# Side-chain preferences of a minibinder against a Lactobacillus methyltransferase

The target is methylated-DNA--[protein]-cysteine S-methyltransferase from Lactobacillus.

Target sequence: MADVFYYDYVTIKPWTYFLAITDKGLSYVGLKGDEASPIFSYYPNRMLLHDPKRLAPYTQQLKEYFAGKRHYFDVPIDISEFGTPFQRSVLQIVAKVPYGSTVSYGDITSSLDSARSVRAVAHAIALNPVLIFIPCHRIIMANGMIGGYRLGSKEKARLLNLEKSYLHDNS

Starting binder sequence: ETELERRLKYLRKDFLFLREFLKYTKKFSEEAKEKVDKQYKIVLKINVDEITKEELKEYERVLKKLVRELKEAAAQ

Computed backbone of the complex, before any changes:
């Protein structure tokens, strides 16, 4: 079965972000260039059509986030075609981690069925298809070390510092 | 960048991405791939200074028709 993502780009230096949605919500956030390979491996049944009007609520909220003017996203997320049920349940818990906060991989694991390993949880978090809107950058190691991030650990640190800088601003 | 230049840029991107989608998924006929490939090559050669808004809109309709056909074929 094949269907359509609508996509747009938004440039917020130093990056150009690539966003893709279904009619149900935001399914992918990454960097320009992801549309050539990674997105089709995540979503092999989705074609891409440019639609800046459909994307405007999502790109606008991302701009507001980076300007420090938005702490919470109120656009829908659609990861229903992504991964396994376990991976989606992990990402649903990650989605609840508040702006300006961090938690450990172990904390996320404790919020799930206790039969699951921290390694499996960390893997699910590493696969996050919806960067920033599902805030996997807020998940760090128990010892306080940042850990990995799809866009690199320097970018993860940058996002954490951004949030710390604007924490007492209105969202 | 004019409205026409921007629309042509994204029309080209959409055809490119459709072409790449078809290479990646391998679920579609060679005829489907040839149709998309042919249209992509035509769209790449468009001179923005020589095209009208109406002509560009026709290419945009062709893209949407191809996408609809691929959706229908995949539902079979």
């Amino acid at each position: 079965m094949a269907d359509v993502f609508y996509y747009d780009y938004v440039t917020i230096k130093p990056w150009t972000y690539f966003l893709a949605i279904t009619d149900k919500g935001l399914s992918y956030v990454g960097l320009k260039g992801d549309e050539a390979s990674p997105i089709f491996s995540y979503y092999p049944n989705r074609m891409l059509l440019h639609d800046p009007k459909r994307l405007a609520p999502y790109t606008q909220q991302l701009k507001e986030y980076f300007a420090g003017k938005r702490h919470y996203f109120d656009v829908p997320i659609d990861i229903s075609e992504f991964g396994t049920p376990f991976q989606r349940s992990v990402l649903q818990i990650v989605a609840k981690v508040p702006y300006g906060s961090t938690v450990s991989y172990g904390d996320i694991t404790s919020s799930l069925d206790s039969a699951r390993s921290v390694r499996a949880v960390a893997h699910a978090i590493a696969l996050n298809p919806v960067l920033i809107f599902i805030p996997c950058h807020r998940i760090i190691m128990a010892n306080g070390m940042i850990g990995g991030y799809r866009l690199g650990s320097k970018e993860k640190a940058r996002l954490l510092n951004l949030e710390k800088s604007y924490l007492h601003d209105n969202s | 960048e004019t409205e026409l230049e921007r629309r042509l840029k994204y029309l080209r991107k959409d055809f490119l991405f459709l072409r790449e989608f078809l290479k990646y998924t391998k679920k579609f006929s060679e005829e489907a791939k040839e149709k998309v490939d042919k249209q992509y090559k035509i769209v790449l050669k468009i001179n923005v200074d020589e095209i009208t808004k109406e002509e560009l809109k026709e290419y945009e309709r062709v893209l949407k028709k191809l996408v609809r056909e691929l959706k229908e074929a995949a539902a079979q």

All structures and outcomes described here are computed predictions, not experimental measurements.

## The binder's first helix and the target's F40–H50 segment

Design 1 introduces F21Y, Y24R and A74V into the starting binder and gives a predicted loss. In the first helix, F21 lies against target F40, N45, R46 and M47, whereas Y21 misses F40. R24 keeps target F40 but loses S41, and V74, in the third helix, keeps target A2 but loses M1. Despite some new contacts elsewhere, the salt bridge from binder K71 to target D3 and the hydrogen bond from binder K27 to target N45 also disappear. These losses may add up, and the starting binder remains the parent.

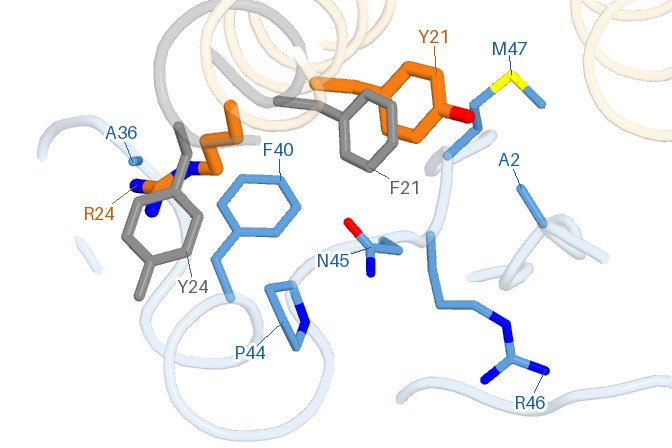
F21Y and Y24R near target F40, N45, R46 and M47, with old side chains in gray, new ones in orange and target residues in blue. Dashes in these pictures mark polar contacts in a single prediction; the text counts only contacts that most of the models share.

Design 2 combines D14Y, L63M and V67K, and predicted binding is greatly reduced. The variant cannot be placed reliably on the target, so only the parent's contacts offer clues. Binder D14 hydrogen-bonds to target Y7 and the H50 backbone, while binder L63 and V67 cover target L49, with V67 also reaching M47. A bulky ring at 14 or a charge on this nonpolar patch could each be disruptive.

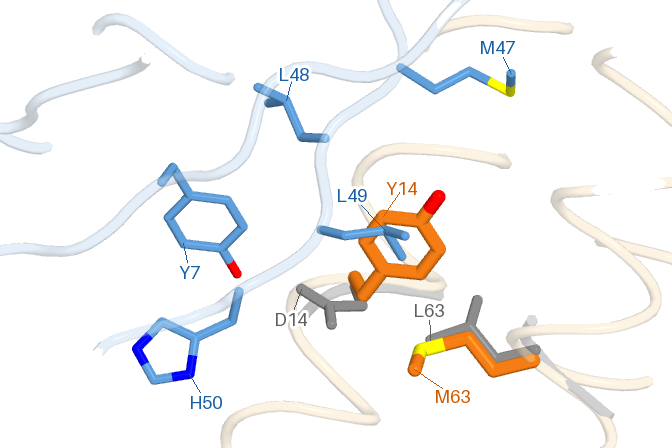
D14Y and L63M, laid onto the parent's pose, beside target Y7, L49 and H50.

Design 3 carries R6Y, F21W and K27M and yields a predicted gain. Binder R6 only grazes target P52, whereas Y6 rests against H50. W21 keeps target F40, R46 and M47, exchanges N45 for A2, and hydrogen-bonds to the P44 backbone, something phenylalanine's ring cannot do. In the following loop, M27 gives up the hydrogen bond to target N45. The new aromatic contacts plausibly outweigh that loss, though their contributions are not separated here. This design becomes the parent.

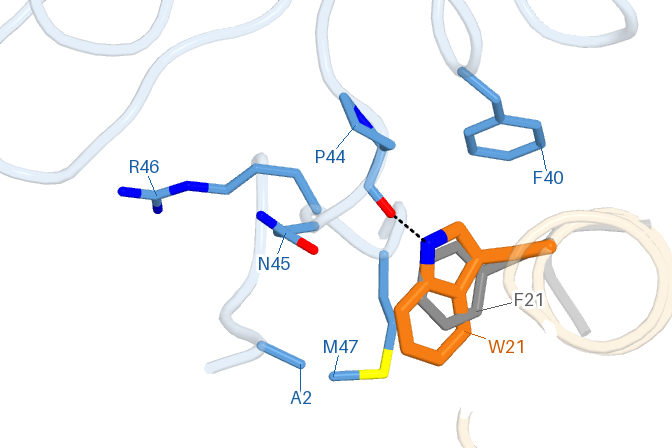
F21W among target A2, F40, P44, R46 and M47.

Design 4, with Y6F, F17Y and L18E, shows a large predicted loss and no dependable binding arrangement. In the parent, binder Y6 meets target H50, binder F17 meets target Y7, E35 and L48, and binder L18 meets target M47. Putting a carboxylate against methionine is a plausible cause, but the hydroxyl changes on the two rings may also matter.

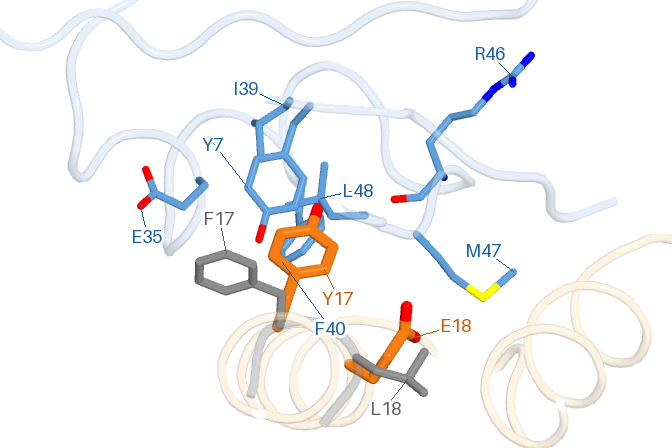
F17Y and L18E, overlaid on the parent's pose, near target Y7, M47 and L48.

Design 5 makes the single substitution W21I, and predicted binding is reduced. Isoleucine touches target F40 and P44 but loses A2, R46, M47 and the backbone hydrogen bond. Binder F17 picks up target F40 without making up the difference. Hydrophobicity alone therefore seems insufficient at 21, where the indole offers both reach and a hydrogen-bond donor.

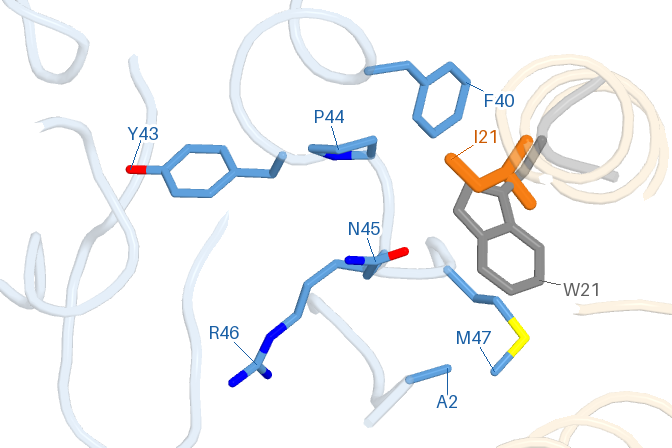
W21I beside target F40, P44, R46 and M47.

In design 6, Y10W, E20L and W21E together bring a steep predicted loss, leaving the binder's placement uncertain. The parent's Y10 lies on target Y7, Y9 and H50, while its E20 scarcely reaches target F40. Replacing the well-packed W21 with a charged residue is a likely contributor, although the larger ring at 10 could also fit poorly.

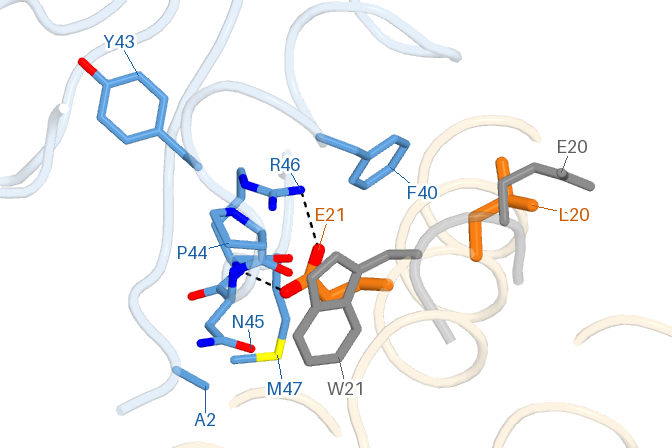
W21E and E20L near target F40, P44 and M47.

## The edge and center of the first helix's contact face

Design 7 introduces K23N alone, and predicted binding is improved. Neither lysine nor asparagine at this first-helix position touches the target consistently. Nearby, binder F17 gains target A36, and binder E20 gains target E35 and a hydrogen bond to the A36 backbone. The effect appears indirect, perhaps a small shift of the helix, and the contacts do not establish its cause. K23N is carried forward.

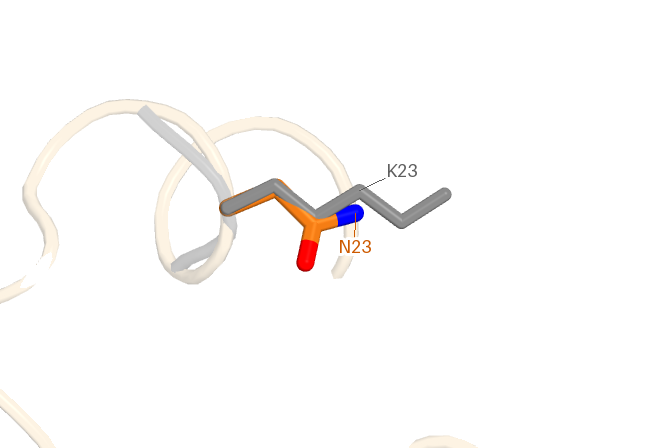
K23N, with no target residue close enough to be drawn.

Design 8 makes W21E by itself, and the result is a large predicted loss. Glutamate touches target F40, N45 and R46 and hydrogen-bonds to the backbone of the latter two, but loses A2, M47 and the bond to P44. Binder E20 also loses its new contacts. Backbone hydrogen bonds apparently cannot replace the indole's broad nonpolar surface, and this substitution could suffice to explain design 6.

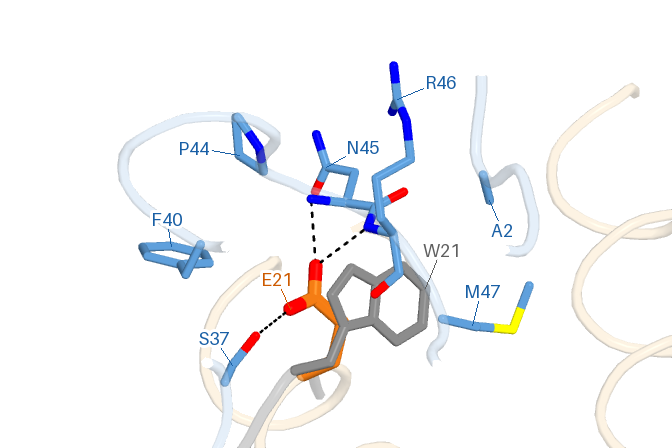
W21E beside target F40, N45, R46 and M47.

With F17L, L18F and K71R, design 9 has sharply reduced predicted binding and no well-defined pose. The parent's F17 contacts target Y7, A36 and L48, its L18 contacts target M47, and its K71 pairs with target D3. Each substitution preserves nonpolar character or charge, which suggests that shape matters at one or more of these sites.

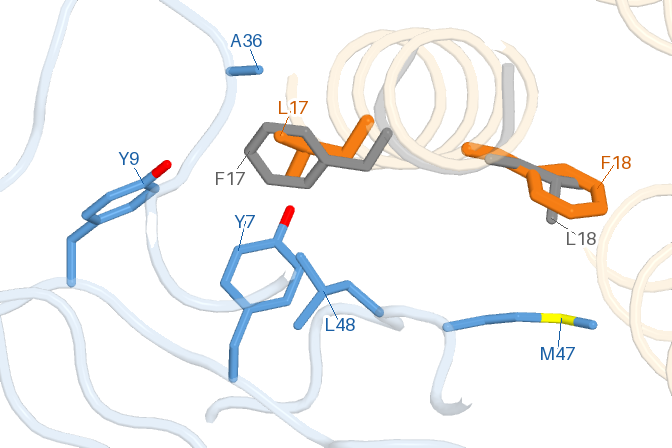
F17L and L18F near target Y7, A36, M47 and L48.

Design 10 carries only D14S and gives a large predicted loss. Serine still hydrogen-bonds to target Y7, but loses the bond to the H50 backbone and the packing against Y7, L49 and H50. Aspartate's longer, charged side chain seems to bridge Y7 and H50 in a way that a small hydroxyl cannot.

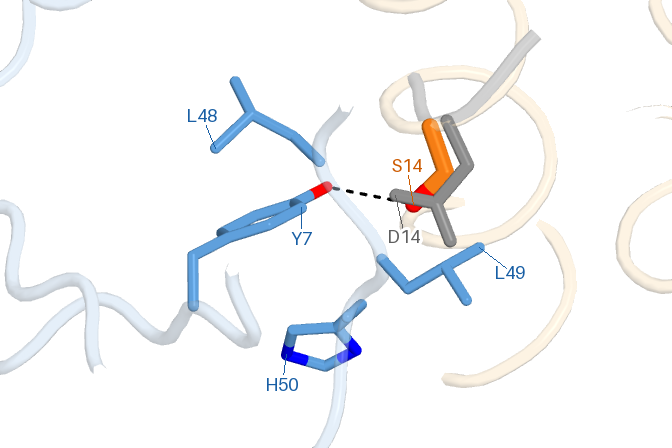
D14S beside target Y7, L49 and H50.

Predicted binding for design 11, which combines D14Q, M27I and A74S, is greatly reduced, and no trustworthy arrangement emerges. Binder M27 makes only marginal contact with target N45, and binder A74 touches just target A2. Given the sensitivity of position 14, the longer, neutral glutamine is the leading suspect, though it is not isolated.

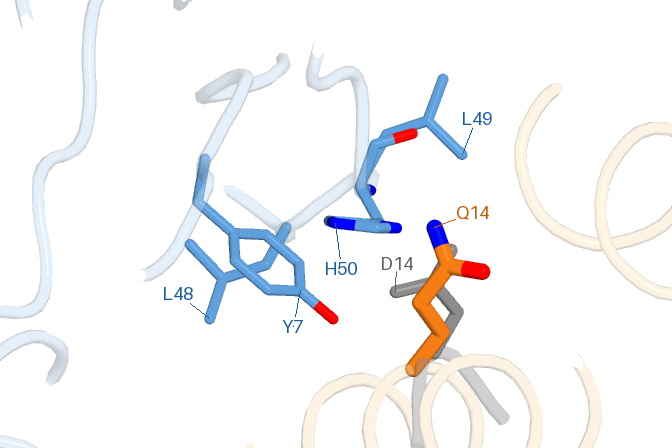
D14Q near target Y7, L49 and H50.

Design 12 introduces K13I, F17Y and W21S, and the predicted loss is severe, with the pose unresolved. In the parent, binder K13 lies along target Y7 and Y9, and binder F17 shares Y7. Serine is far too small to span target A2, F40 and M47 as W21 does, so it probably contributes, whatever the other substitutions do.

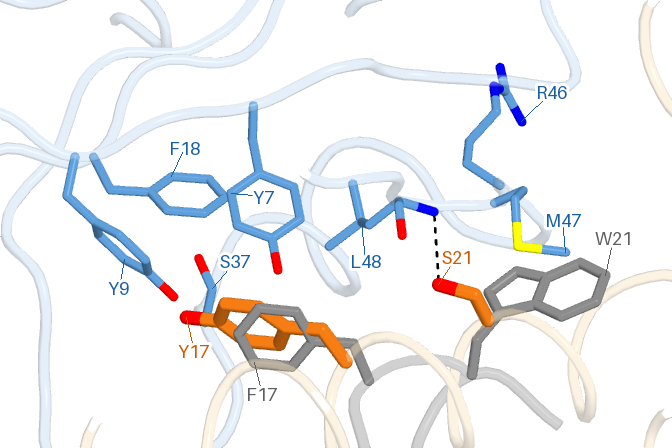
F17Y and W21S near target Y7, R46, M47 and L48.

## Both contacting helices around target M47–H50

Design 13 combines L16K, L56I and K64L for a predicted gain. Positions 16 and 56 have no persistent target contact before or after. L64, unlike the lysine it replaces, reaches target L49, joining binder L63 and V67 in the third helix. This added nonpolar cover may explain the gain, although indirect effects of the other substitutions remain possible. The gain comes even though binder E20 loses target E35 and A36, and binder K13 approaches the like-charged target K32. All three substitutions enter the parent.

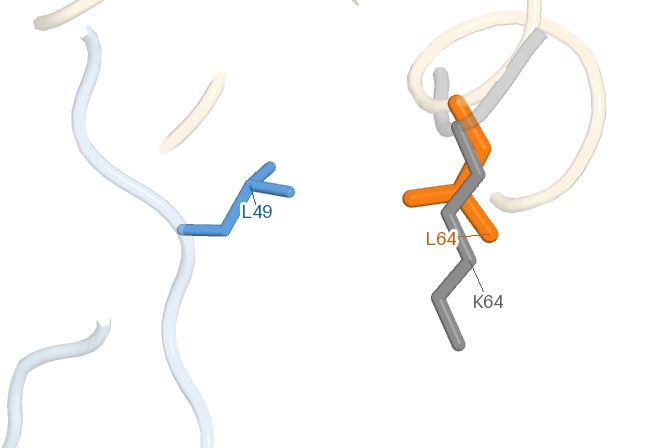
K64L beside target L49.

Design 14 carries Y10H, D14Q and W21Y, and predicted binding is much reduced. H10 keeps target Y9 and H50 but loses Y7. Q14 keeps its contacts with target H50, including the backbone hydrogen bond, but loses Y7 and L49. Y21 touches target F40, N45, R46 and M47, yet lacks A2 and the bond to P44. The weaker hold on target Y7 and the missing indole probably both count.

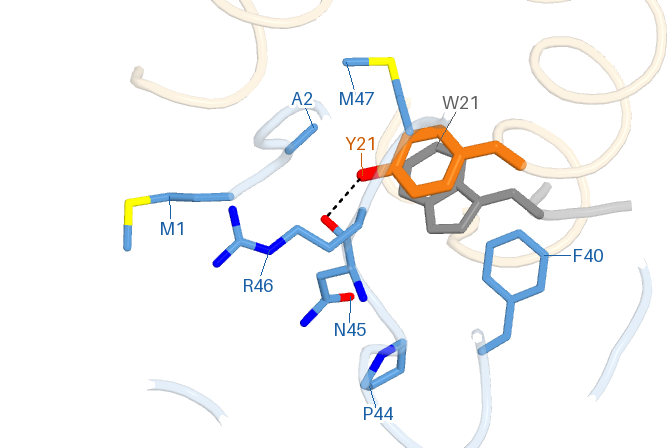
W21Y among target A2, F40, P44, N45, R46 and M47.

Design 15, with F17L, L18A and T25V, gives a large predicted loss and cannot be positioned with confidence. In the parent, binder F17 meets target Y7, F18 and L48, binder L18 meets target M47, and binder T25 only brushes target P44. Shrinking both 17 and 18 probably removes central packing, though neither change is isolated.

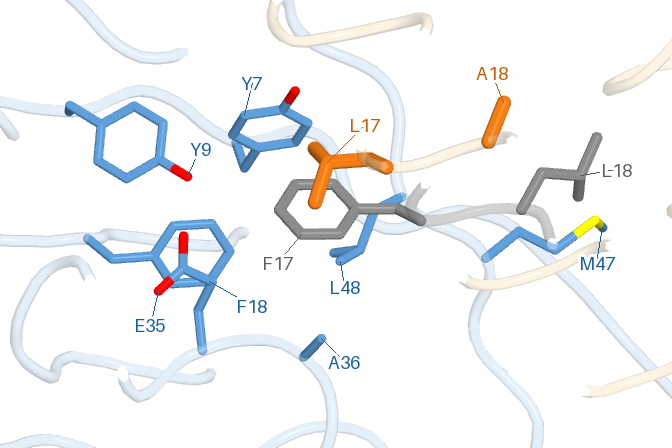
F17L and L18A, placed on the parent's pose, near target Y7, F18, M47 and L48.

## What the target asks of a binder

Design 13 is the best overall, with a confidently modelled interface and predicted binding greatly improved over the start. It carries R6Y, L16K, F21W, K23N, K27M, L56I and K64L.

Final binder sequence: ETELEYRLKYLRKDFKFLREWLNYTKMFSEEAKEKVDKQYKIVLKINVDEITKEEIKEYERVLLKLVRELKEAAAQ

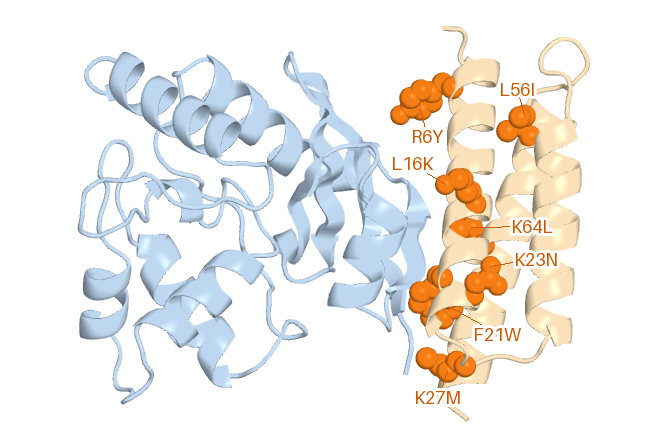
The final complex, with the target in pale blue, the binder in pale orange and side chains that differ from the start as orange spheres.

The predictions most clearly favor two side chains in the binder's first helix, each supported by single substitutions. Aspartate at 14 links target Y7 to the H50 backbone. Tryptophan at 21 spans target A2, F40, R46 and M47 and hydrogen-bonds to the P44 backbone. Asparagine is also preferred to lysine at 23, for reasons that remain unclear.

The remaining preferences rest on combined substitutions and modelled contacts. Binder Y6 and Y10 provide aromatic surfaces for target H50, with Y10 also covering Y7 and Y9. Binder F17 sits against target Y7, F18 and L48, and binder Y24 against target F40. Aliphatic side chains at binder 18, 63, 64, 67 and 70 cover target M47 and L49, while binder K71 supplies a positive charge for target D3.

The predictions argue against shortening D14 to serine and against smaller or charged replacements for W21, even ones that form new hydrogen bonds. More tentatively, they disfavor larger residues at 14, reshaping the F17–L18 pair, and placing charges against the nonpolar surface of target M47 and L49.